A tyrosine on a strand of the Tox-REase-7 domain-containing protein from Skermanella stibiiresistens marked the site, a patch of aromatic and aliphatic side chains bordered by polar loops. An antibody Fv was edited against it, each step starting from the running best. All structures and outcomes were computed, and none was measured.

Target: MTVSLNKRFGDAFEAAALSAIRSVVKKTRSYSHALRRITYPDARTDTFLAEVKSGAEVTLTPQIAAQLSIAKEEGLLYYLVVNMQTQVAPEVLARISSHAPSGAEGVAKGMVVRFETSSGKFFRY

Starting antibody: VH: QVQLKESGPGLVAPSQSLSITCTVSGFSLFFFTVNWVRQPPGKGLEWLGMILQDGDTAYNSALKSRLSISKDNSKSQVFLKMNSLHTDDTARYYCARLSRSPENYWGQGTTLTVSS VL: DIQMTQSPASLSASVGETVTITCRASGNGDINVAWYQQKQGKSPQLLVYYTSKLKDGVPSRFSGSGSGTQYSLKINSLQPEDFGSYYCQHQNYYTVTFGGGTKLEIK

Predicted starting complex, target first:
Amino acid sequence: MTVSLNKRFGDAFEAAALSAIRSVVKKTRSYSHALRRITYPDARTDTFLAEVKSGAEVTLTPQIAAQLSIAKEEGLLYYLVVNMQTQVAPEVLARISSHAPSGAEGVAKGMVVRFETSSGKFFRY
Amino acid sequence: QVQLKESGPGLVAPSQSLSITCTVSGFSLFFFTVNWVRQPPGKGLEWLGMILQDGDTAYNSALKSRLSISKDNSKSQVFLKMNSLHTDDTARYYCARLSRSPENYWGQGTTLTVSS
Amino acid sequence: DIQMTQSPASLSASVGETVTITCRASGNGDINVAWYQQKQGKSPQLLVYYTSKLKDGVPSRFSGSGSGTQYSLKINSLQPEDFGSYYCQHQNYYTVTFGGGTKLEIK
Repeated sequence: MTVSLNKRFGDAFEAAALSAIRSVVKKTRSYSHALRRITYPDARTDTFLAEVKSGAEVTLTPQIAAQLSIAKEEGLLYYLVVNMQTQVAPEVLARISSHAPSGAEGVAKGMVVRFETSSGKFFRY
Repeated sequence: QVQLKESGPGLVAPSQSLSITCTVSGFSLFFFTVNWVRQPPGKGLEWLGMILQDGDTAYNSALKSRLSISKDNSKSQVFLKMNSLHTDDTARYYCARLSRSPENYWGQGTTLTVSS
Repeated sequence: DIQMTQSPASLSASVGETVTITCRASGNGDINVAWYQQKQGKSPQLLVYYTSKLKDGVPSRFSGSGSGTQYSLKINSLQPEDFGSYYCQHQNYYTVTFGGGTKLEIK
């Protein structure tokens, strides 16, 4: 059951990554006013939103677009957390920058990081 | 369990430089800002500066010319450097993970004495 | 940057009394204020965040309030364990500011 195994593998990766962040981890209903869309980021704090993806590739889905919009609207950093082998599409990378100025159109201030479950460590993408 | 622990030299002569290391555990420096705060004996708390998640820094403007904060995410360490020490820099030095939410964690602090 | 002027600098009170510590903020508009307790020889401990919310485990005799430029910490029915120093604090993205502190002594 490839889909079922992928979901279990993804859920385990997500749980390990969120535990290693060591924050109050709570999926919280979040709303993008610009996109008129509700989303539930994997983590939300007073300073950041985080989304954990374990698949082979991450593309700009409506979920990620809404989360980027919410981060900009609310002045939060956006974290995209991926495994050591995940490839993040250039269009997603272009929308996340540690150097994004306030008000930069289409770009959220944030970071793409890799999480290695075997070590419990994060790395720059 | 979130922990922060400061380690420093204890005693330093005037005009020398201070280096203090904050070692963190239970959280990743990729996701959280760390602050430095000091407290002279019998006095109040004085914020020194911070290092943000992306490595950007901000400093107390009165001390900015003498301060440098850096970090190594892979070692879970934050570094405070202060140049041109004077006796007025004698204080307990804390690193802390501060936020507007109730998630608020302080190290035990380390004492620096500046004396000839 | 917002400056926080805290008063009084010291305060003596008896067990069972109610005391109020204040902070005046230099800016315009509402801010969010945190209050810390610091016992002798210990690190500061958070009591109140977002001006009026008690951290879990803090006794209900503590309360925070305020708006605009004026913020207060009130301690009802003082207990012997309440003596120590108290600090208000504000922060924004790039700055943390503490009040000057209040030393609370129990008569």

Antibody residues carry H: (heavy chain) or L: (light chain), target residues have no prefix, and numbering is sequential along each chain.

The first step made H:Phe31Met in CDR-H1. Taken on its own, this edit was predicted to disfavor binding strongly. The phenylalanine had nestled among target Ile21, Phe48, Tyr79, Val81 and Phe122, whereas the variant could not be placed reliably. Methionine is hydrophobic too, but its flexible chain probably could not replace a flat ring among these aromatics. The edit was dropped.

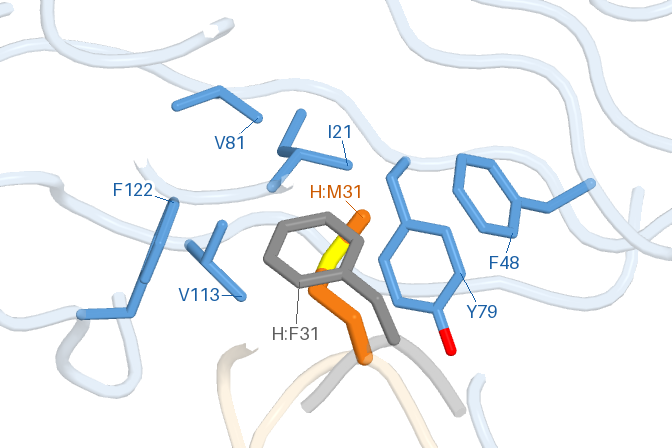
H:Phe31Met, with the old side chain gray, the new one orange, and target residues including Ile21, Phe48 and Tyr79 blue. These views use one predicted model apiece and draw its polar contacts as dashes; the text goes by what most predictions agree on, which may be fewer bonds.

The next step combined H:Phe27Leu, H:Glu103Asp and L:Tyr93Leu, and what this did to predicted binding was reduce it. H:Phe27 had rested against Arg22 and L:Tyr93 had grazed Leu77 and Lys109, but neither leucine held a contact. In CDR-H3, the shorter acid traded packing on Val24 for packing and a hydrogen bond with Ser23. Elsewhere, H:Gln53 gained a hydrogen bond to Thr47 and H:Phe32 lost Phe48. No single edit could be blamed, and none was kept.

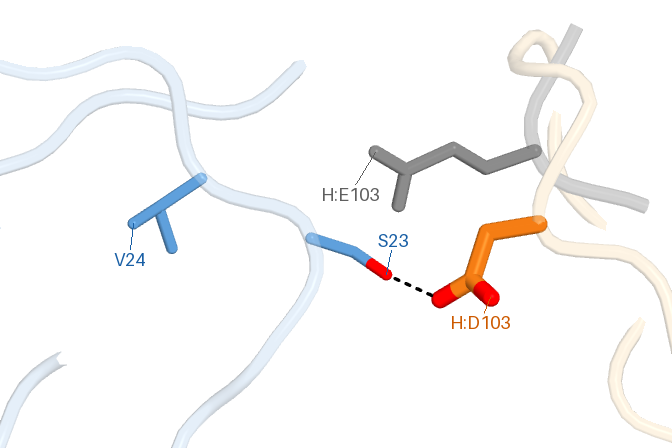
H:Glu103Asp beside target Ser23 and Val24.

H:Asp54Leu, in CDR-H2, appeared beneficial to modelled binding. The aspartate had only brushed Ser98, Lys109, Met111 and Arg124, while leucine packed against Lys109 and Met111. Nearby positive charges might seem to invite an acid, but methionine and the hydrocarbon stem of lysine plausibly suited a nonpolar partner better. This became the running best.

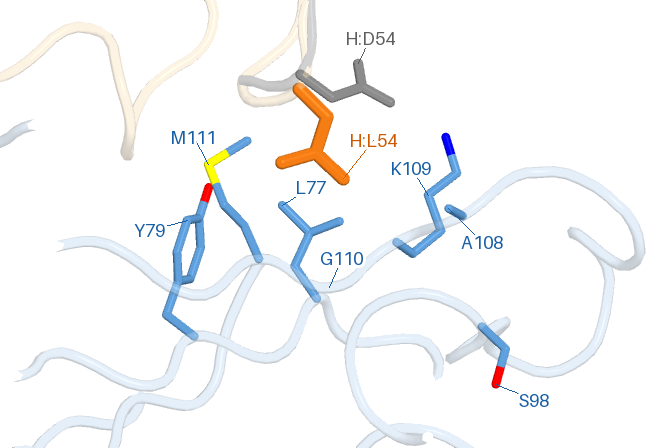
H:Asp54Leu among target residues including Ser98, Lys109 and Met111.

With H:Gly26Tyr, H:Phe32Tyr and L:Tyr93Asp, predicted binding was enhanced. In CDR-H1, H:Tyr32 kept the ring's packing on Ile21 and Phe48 and added hydrogen bonds to the backbone of Ile21 and Arg22. H:Tyr26 merely skimmed Arg22, where glycine had made a backbone hydrogen bond, and L:Asp93 gave up faint contacts with Leu77 and Lys109. The hydroxyl of H:Tyr32 offered a plausible explanation, though no variant isolated it. All three edits were carried forward.

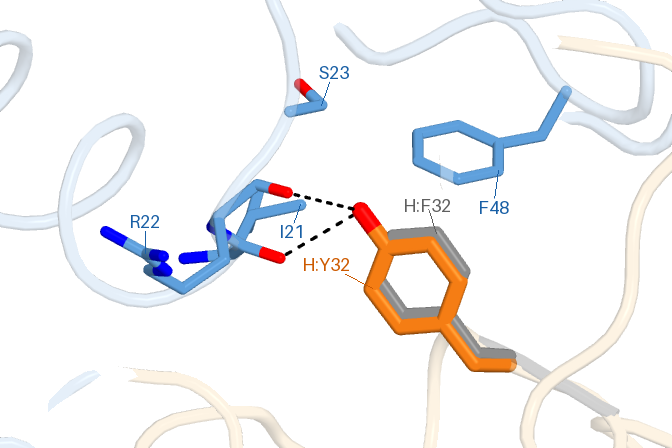
H:Phe32Tyr with target Ile21, Arg22, Ser23 and Phe48.

Taken alone, L:Tyr94Asp in CDR-L3 appeared to disfavor computed binding. The tyrosine had just reached Val107, and aspartate found no lasting partner. Meanwhile H:Phe31 lost its packing on Val81, and H:Tyr32 its packing on Ile21. So small a local loss hardly explained the result, which may have reflected a shift of the whole antibody. The tyrosine stayed.

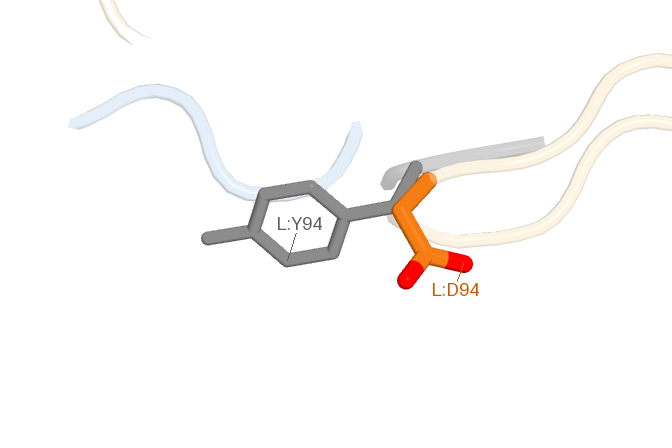
L:Tyr94Asp, with the old binder laid onto the new pose and no target residue near enough to draw.

What H:Phe31Ala did to predicted binding, relative to the running best, was reduce it sharply. No dependable complex emerged. A methyl group presumably could not span the space the ring had filled between Ile21, Phe48, Tyr79, Val81 and Phe122, and the edit was discarded.

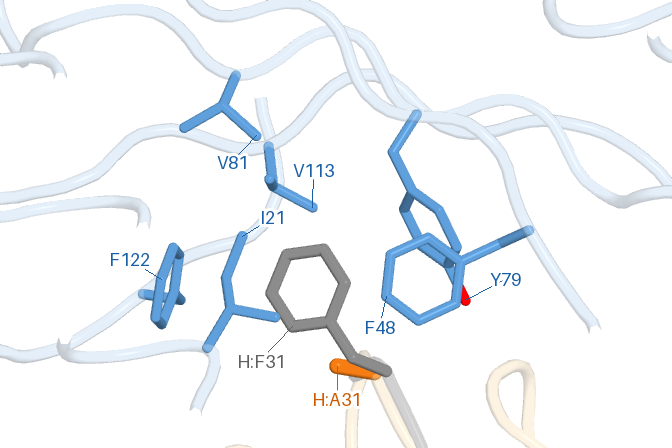
H:Phe31Ala laid onto the earlier pose, near target Ile21, Phe48, Tyr79 and Phe122.

H:Phe31Glu appeared highly detrimental to modelled binding. The ring's hydrophobic contacts gave way to an uncertain placement. Burying a carboxylate means stripping away its water, a cost these largely nonpolar neighbors seemed unlikely to repay. The running best stood.

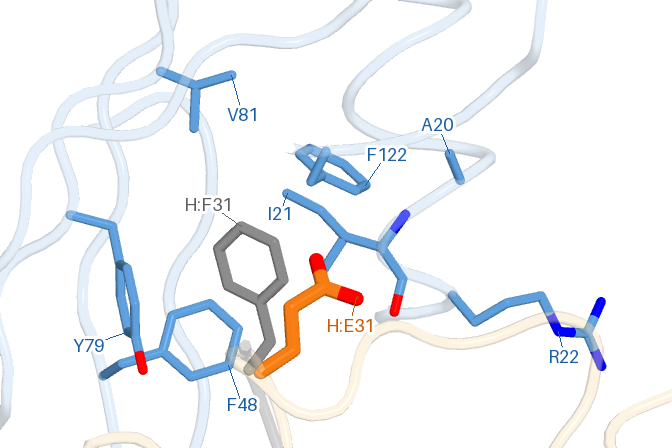
H:Phe31Glu laid onto the earlier pose, near target Ile21, Arg22, Phe48 and Tyr79.

In the H:Phe31Val variant, expected binding was greatly diminished. Valine kept the nonpolar character, yet the antibody again had no reliable position on the target. Short and branched near the backbone, valine probably lacked the ring's reach toward Phe48, Tyr79 and Phe122. It was not adopted.

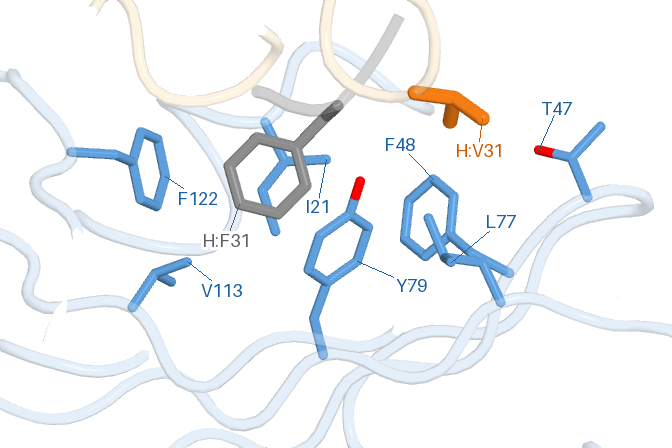
H:Phe31Val among target residues including Ile21, Phe48, Tyr79 and Phe122.

Taken together, H:Ser28Thr, H:Phe30Asn and H:Arg97Lys were predicted to disfavor binding heavily. In CDR-H1, H:Ser28 had leaned on Phe122, while H:Phe30 had covered Met111, Val113, Phe122, Phe123 and Arg124 and made a backbone hydrogen bond to Tyr79. H:Arg97, in CDR-H3, had only grazed Arg22. The variant's contacts were too uncertain to read. Swapping a broad ring for a small polar amide was the likeliest cause, but the effects could not be separated, and the set was dropped.

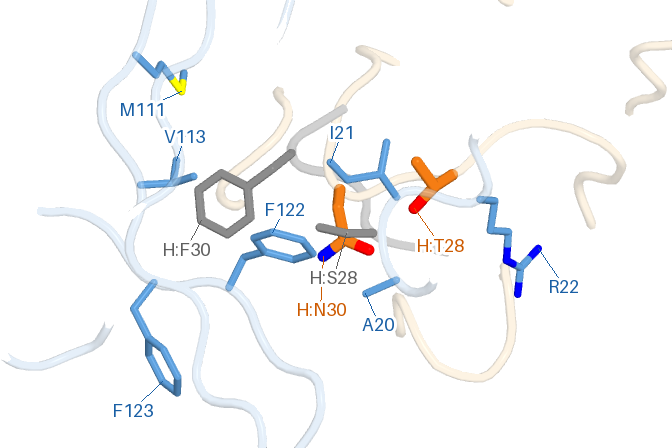
H:Phe30Asn and H:Ser28Thr with target residues including Met111, Val113, Phe122 and Phe123.

The effect of H:Arg100Asn, in CDR-H3, was to improve predicted binding. Both residues made only glancing contact with Asp46, so the local picture did not explain the gain. Elsewhere, H:Leu54 picked up packing on Tyr79, Ser98 and Gly110, while H:Phe31 lost Val81. Removing the long arginine may have let CDR-H2 settle closer. This became the running best.

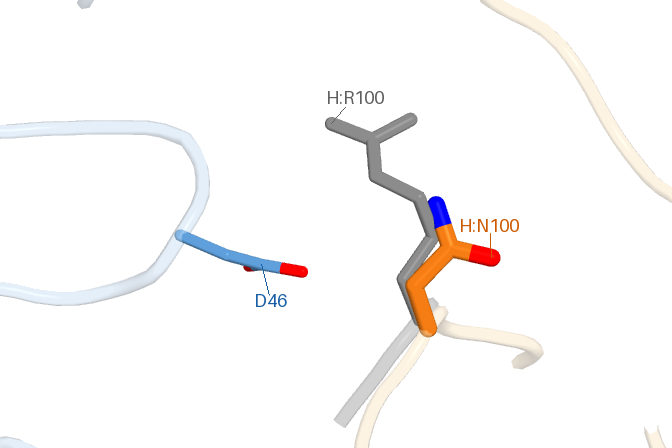
H:Arg100Asn beside target Asp46.

H:Phe31Arg appeared severely detrimental to computed binding. Phenylalanine had still lain against Ile21, Phe48, Tyr79 and Phe122, and arginine yielded no trustworthy arrangement. It had ample length, but its charged tip was probably ill suited to a hydrophobic pocket. The edit was rejected.

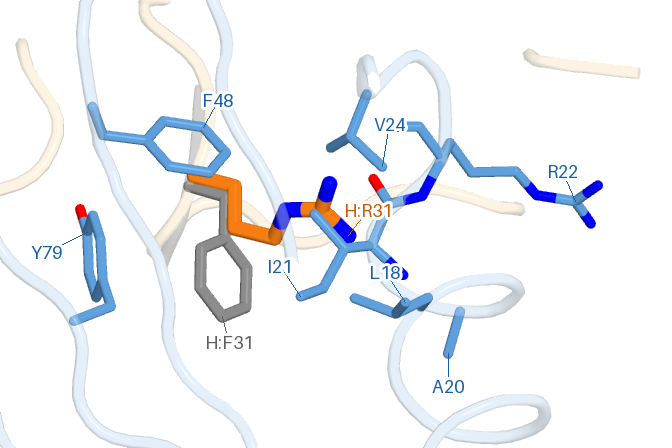
H:Phe31Arg laid onto the earlier pose, near target Ile21, Arg22, Phe48 and Tyr79.

With H:Tyr26Asn, H:Tyr32Asn and H:Leu54Gly, predicted binding was much diminished. H:Asn26 preserved the backbone hydrogen bond to Arg22 that H:Tyr26 had by then formed. H:Asn32, however, lost both the packing on Phe48 and the hydrogen bonds to Ile21 and Arg22. H:Gly54 scarcely reached Ser98, where leucine had spread across Leu77, Tyr79, Ser98, Lys109, Gly110 and Met111. Either loss, or both, could have driven the decline, and the running best was retained.

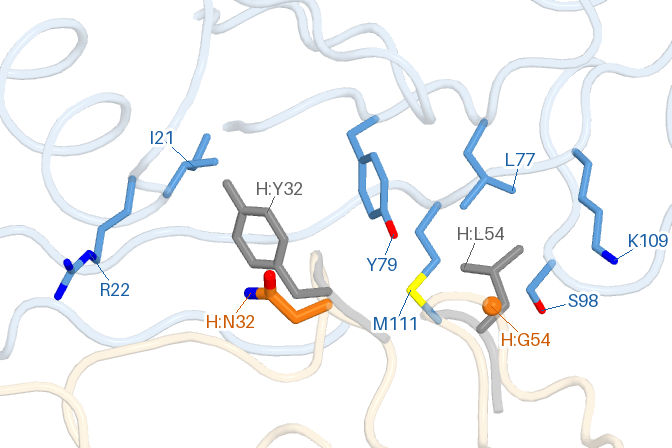
H:Leu54Gly and H:Tyr32Asn with target residues including Ile21, Arg22, Ser98 and Met111.

By itself, H:Phe30Leu appeared to disfavor modelled binding. Leucine kept the backbone hydrogen bond to Tyr79 and the packing on Met111 and Phe122, but let go of Val113, Phe123 and Arg124. H:Leu54 also lost Tyr79. The smaller side chain apparently covered too little of these strands, so phenylalanine stayed.

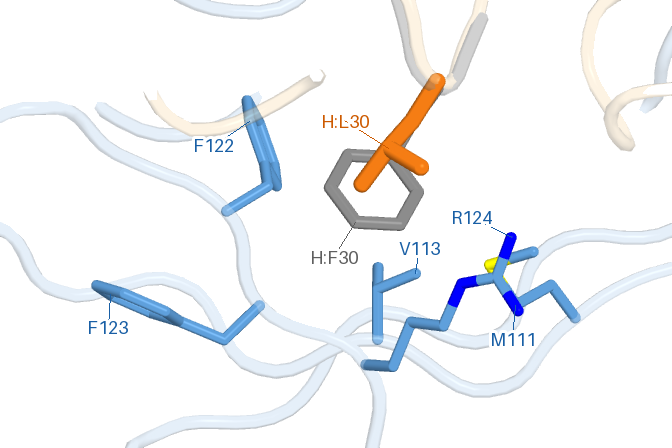
H:Phe30Leu against target Met111, Val113, Phe122, Phe123 and Arg124.

What H:Phe27Ile, H:Ser28Leu and H:Phe31Ile did to predicted binding was reduce it steeply. H:Phe27 had lightly touched Ala20 and Arg22, H:Ser28 had met Phe122, and H:Phe31 had filled its pocket. Afterward the antibody could not be positioned with confidence. Losing the H:Phe31 ring could have sufficed, judging by the single edits there, though the other two may have contributed. None was kept.

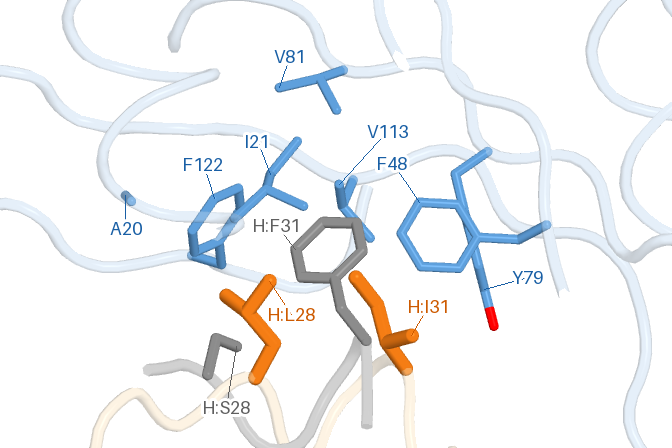
H:Phe31Ile and H:Ser28Leu with target residues including Ile21, Phe48, Tyr79 and Phe122.

H:Asn100Asp appeared detrimental to expected binding. The faint contact with Asp46 disappeared, and H:Leu54 lost Ser98. Repulsion between the two aspartates was plausible, but charge alone could not explain this position, since neutral asparagine had also outperformed positive arginine. Asparagine remained.

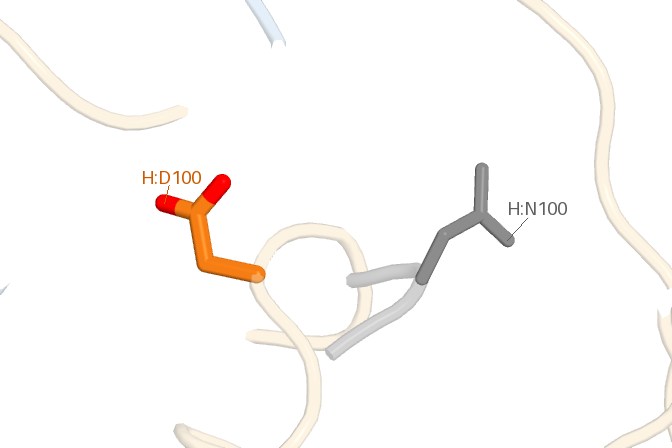
H:Asn100Asp, with the old binder laid onto the new pose and no target residue near enough to draw.

The overall best design carried H:Gly26Tyr, H:Phe32Tyr, H:Asp54Leu, H:Arg100Asn and L:Tyr93Asp. Its interface was confidently modelled, and it was predicted to bind far better than the starting antibody.

Final antibody: VH: QVQLKESGPGLVAPSQSLSITCTVSYFSLFFYTVNWVRQPPGKGLEWLGMILQLGDTAYNSALKSRLSISKDNSKSQVFLKMNSLHTDDTARYYCARLSNSPENYWGQGTTLTVSS VL: DIQMTQSPASLSASVGETVTITCRASGNGDINVAWYQQKQGKSPQLLVYYTSKLKDGVPSRFSGSGSGTQYSLKINSLQPEDFGSYYCQHQNDYTVTFGGGTKLEIK

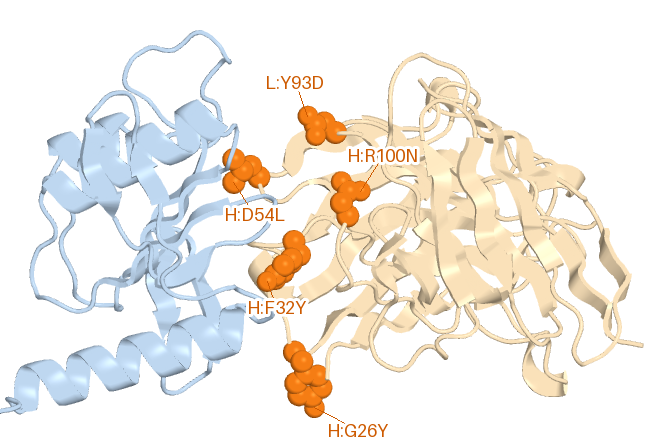
The whole final complex, with the target pale blue, the binder pale orange and side chains differing from the start as orange spheres.

The predictions favored an interface carried by CDR-H1 and CDR-H2. Phenylalanine suited H:31, in the pocket of Ile21, Phe48, Tyr79 and Phe122, and also H:30, across the neighboring strands. Leucine was preferred to aspartate at H:54, against Lys109 and Met111, and a compact, neutral amide did best at H:100. Tyrosine at H:32 joined ring packing to hydrogen bonds with the target backbone, though it was only tested alongside other edits. Polar contacts completed the model: hydrogen bonds from H:Gln53 to Thr47 and from H:Glu103 to Ser23, and a salt bridge between H:Asp56 and Lys109. Above all, the predictions argued against aliphatic or charged replacements for H:Phe31, and also against shrinking H:Phe30 or placing aspartate at H:100 or L:94.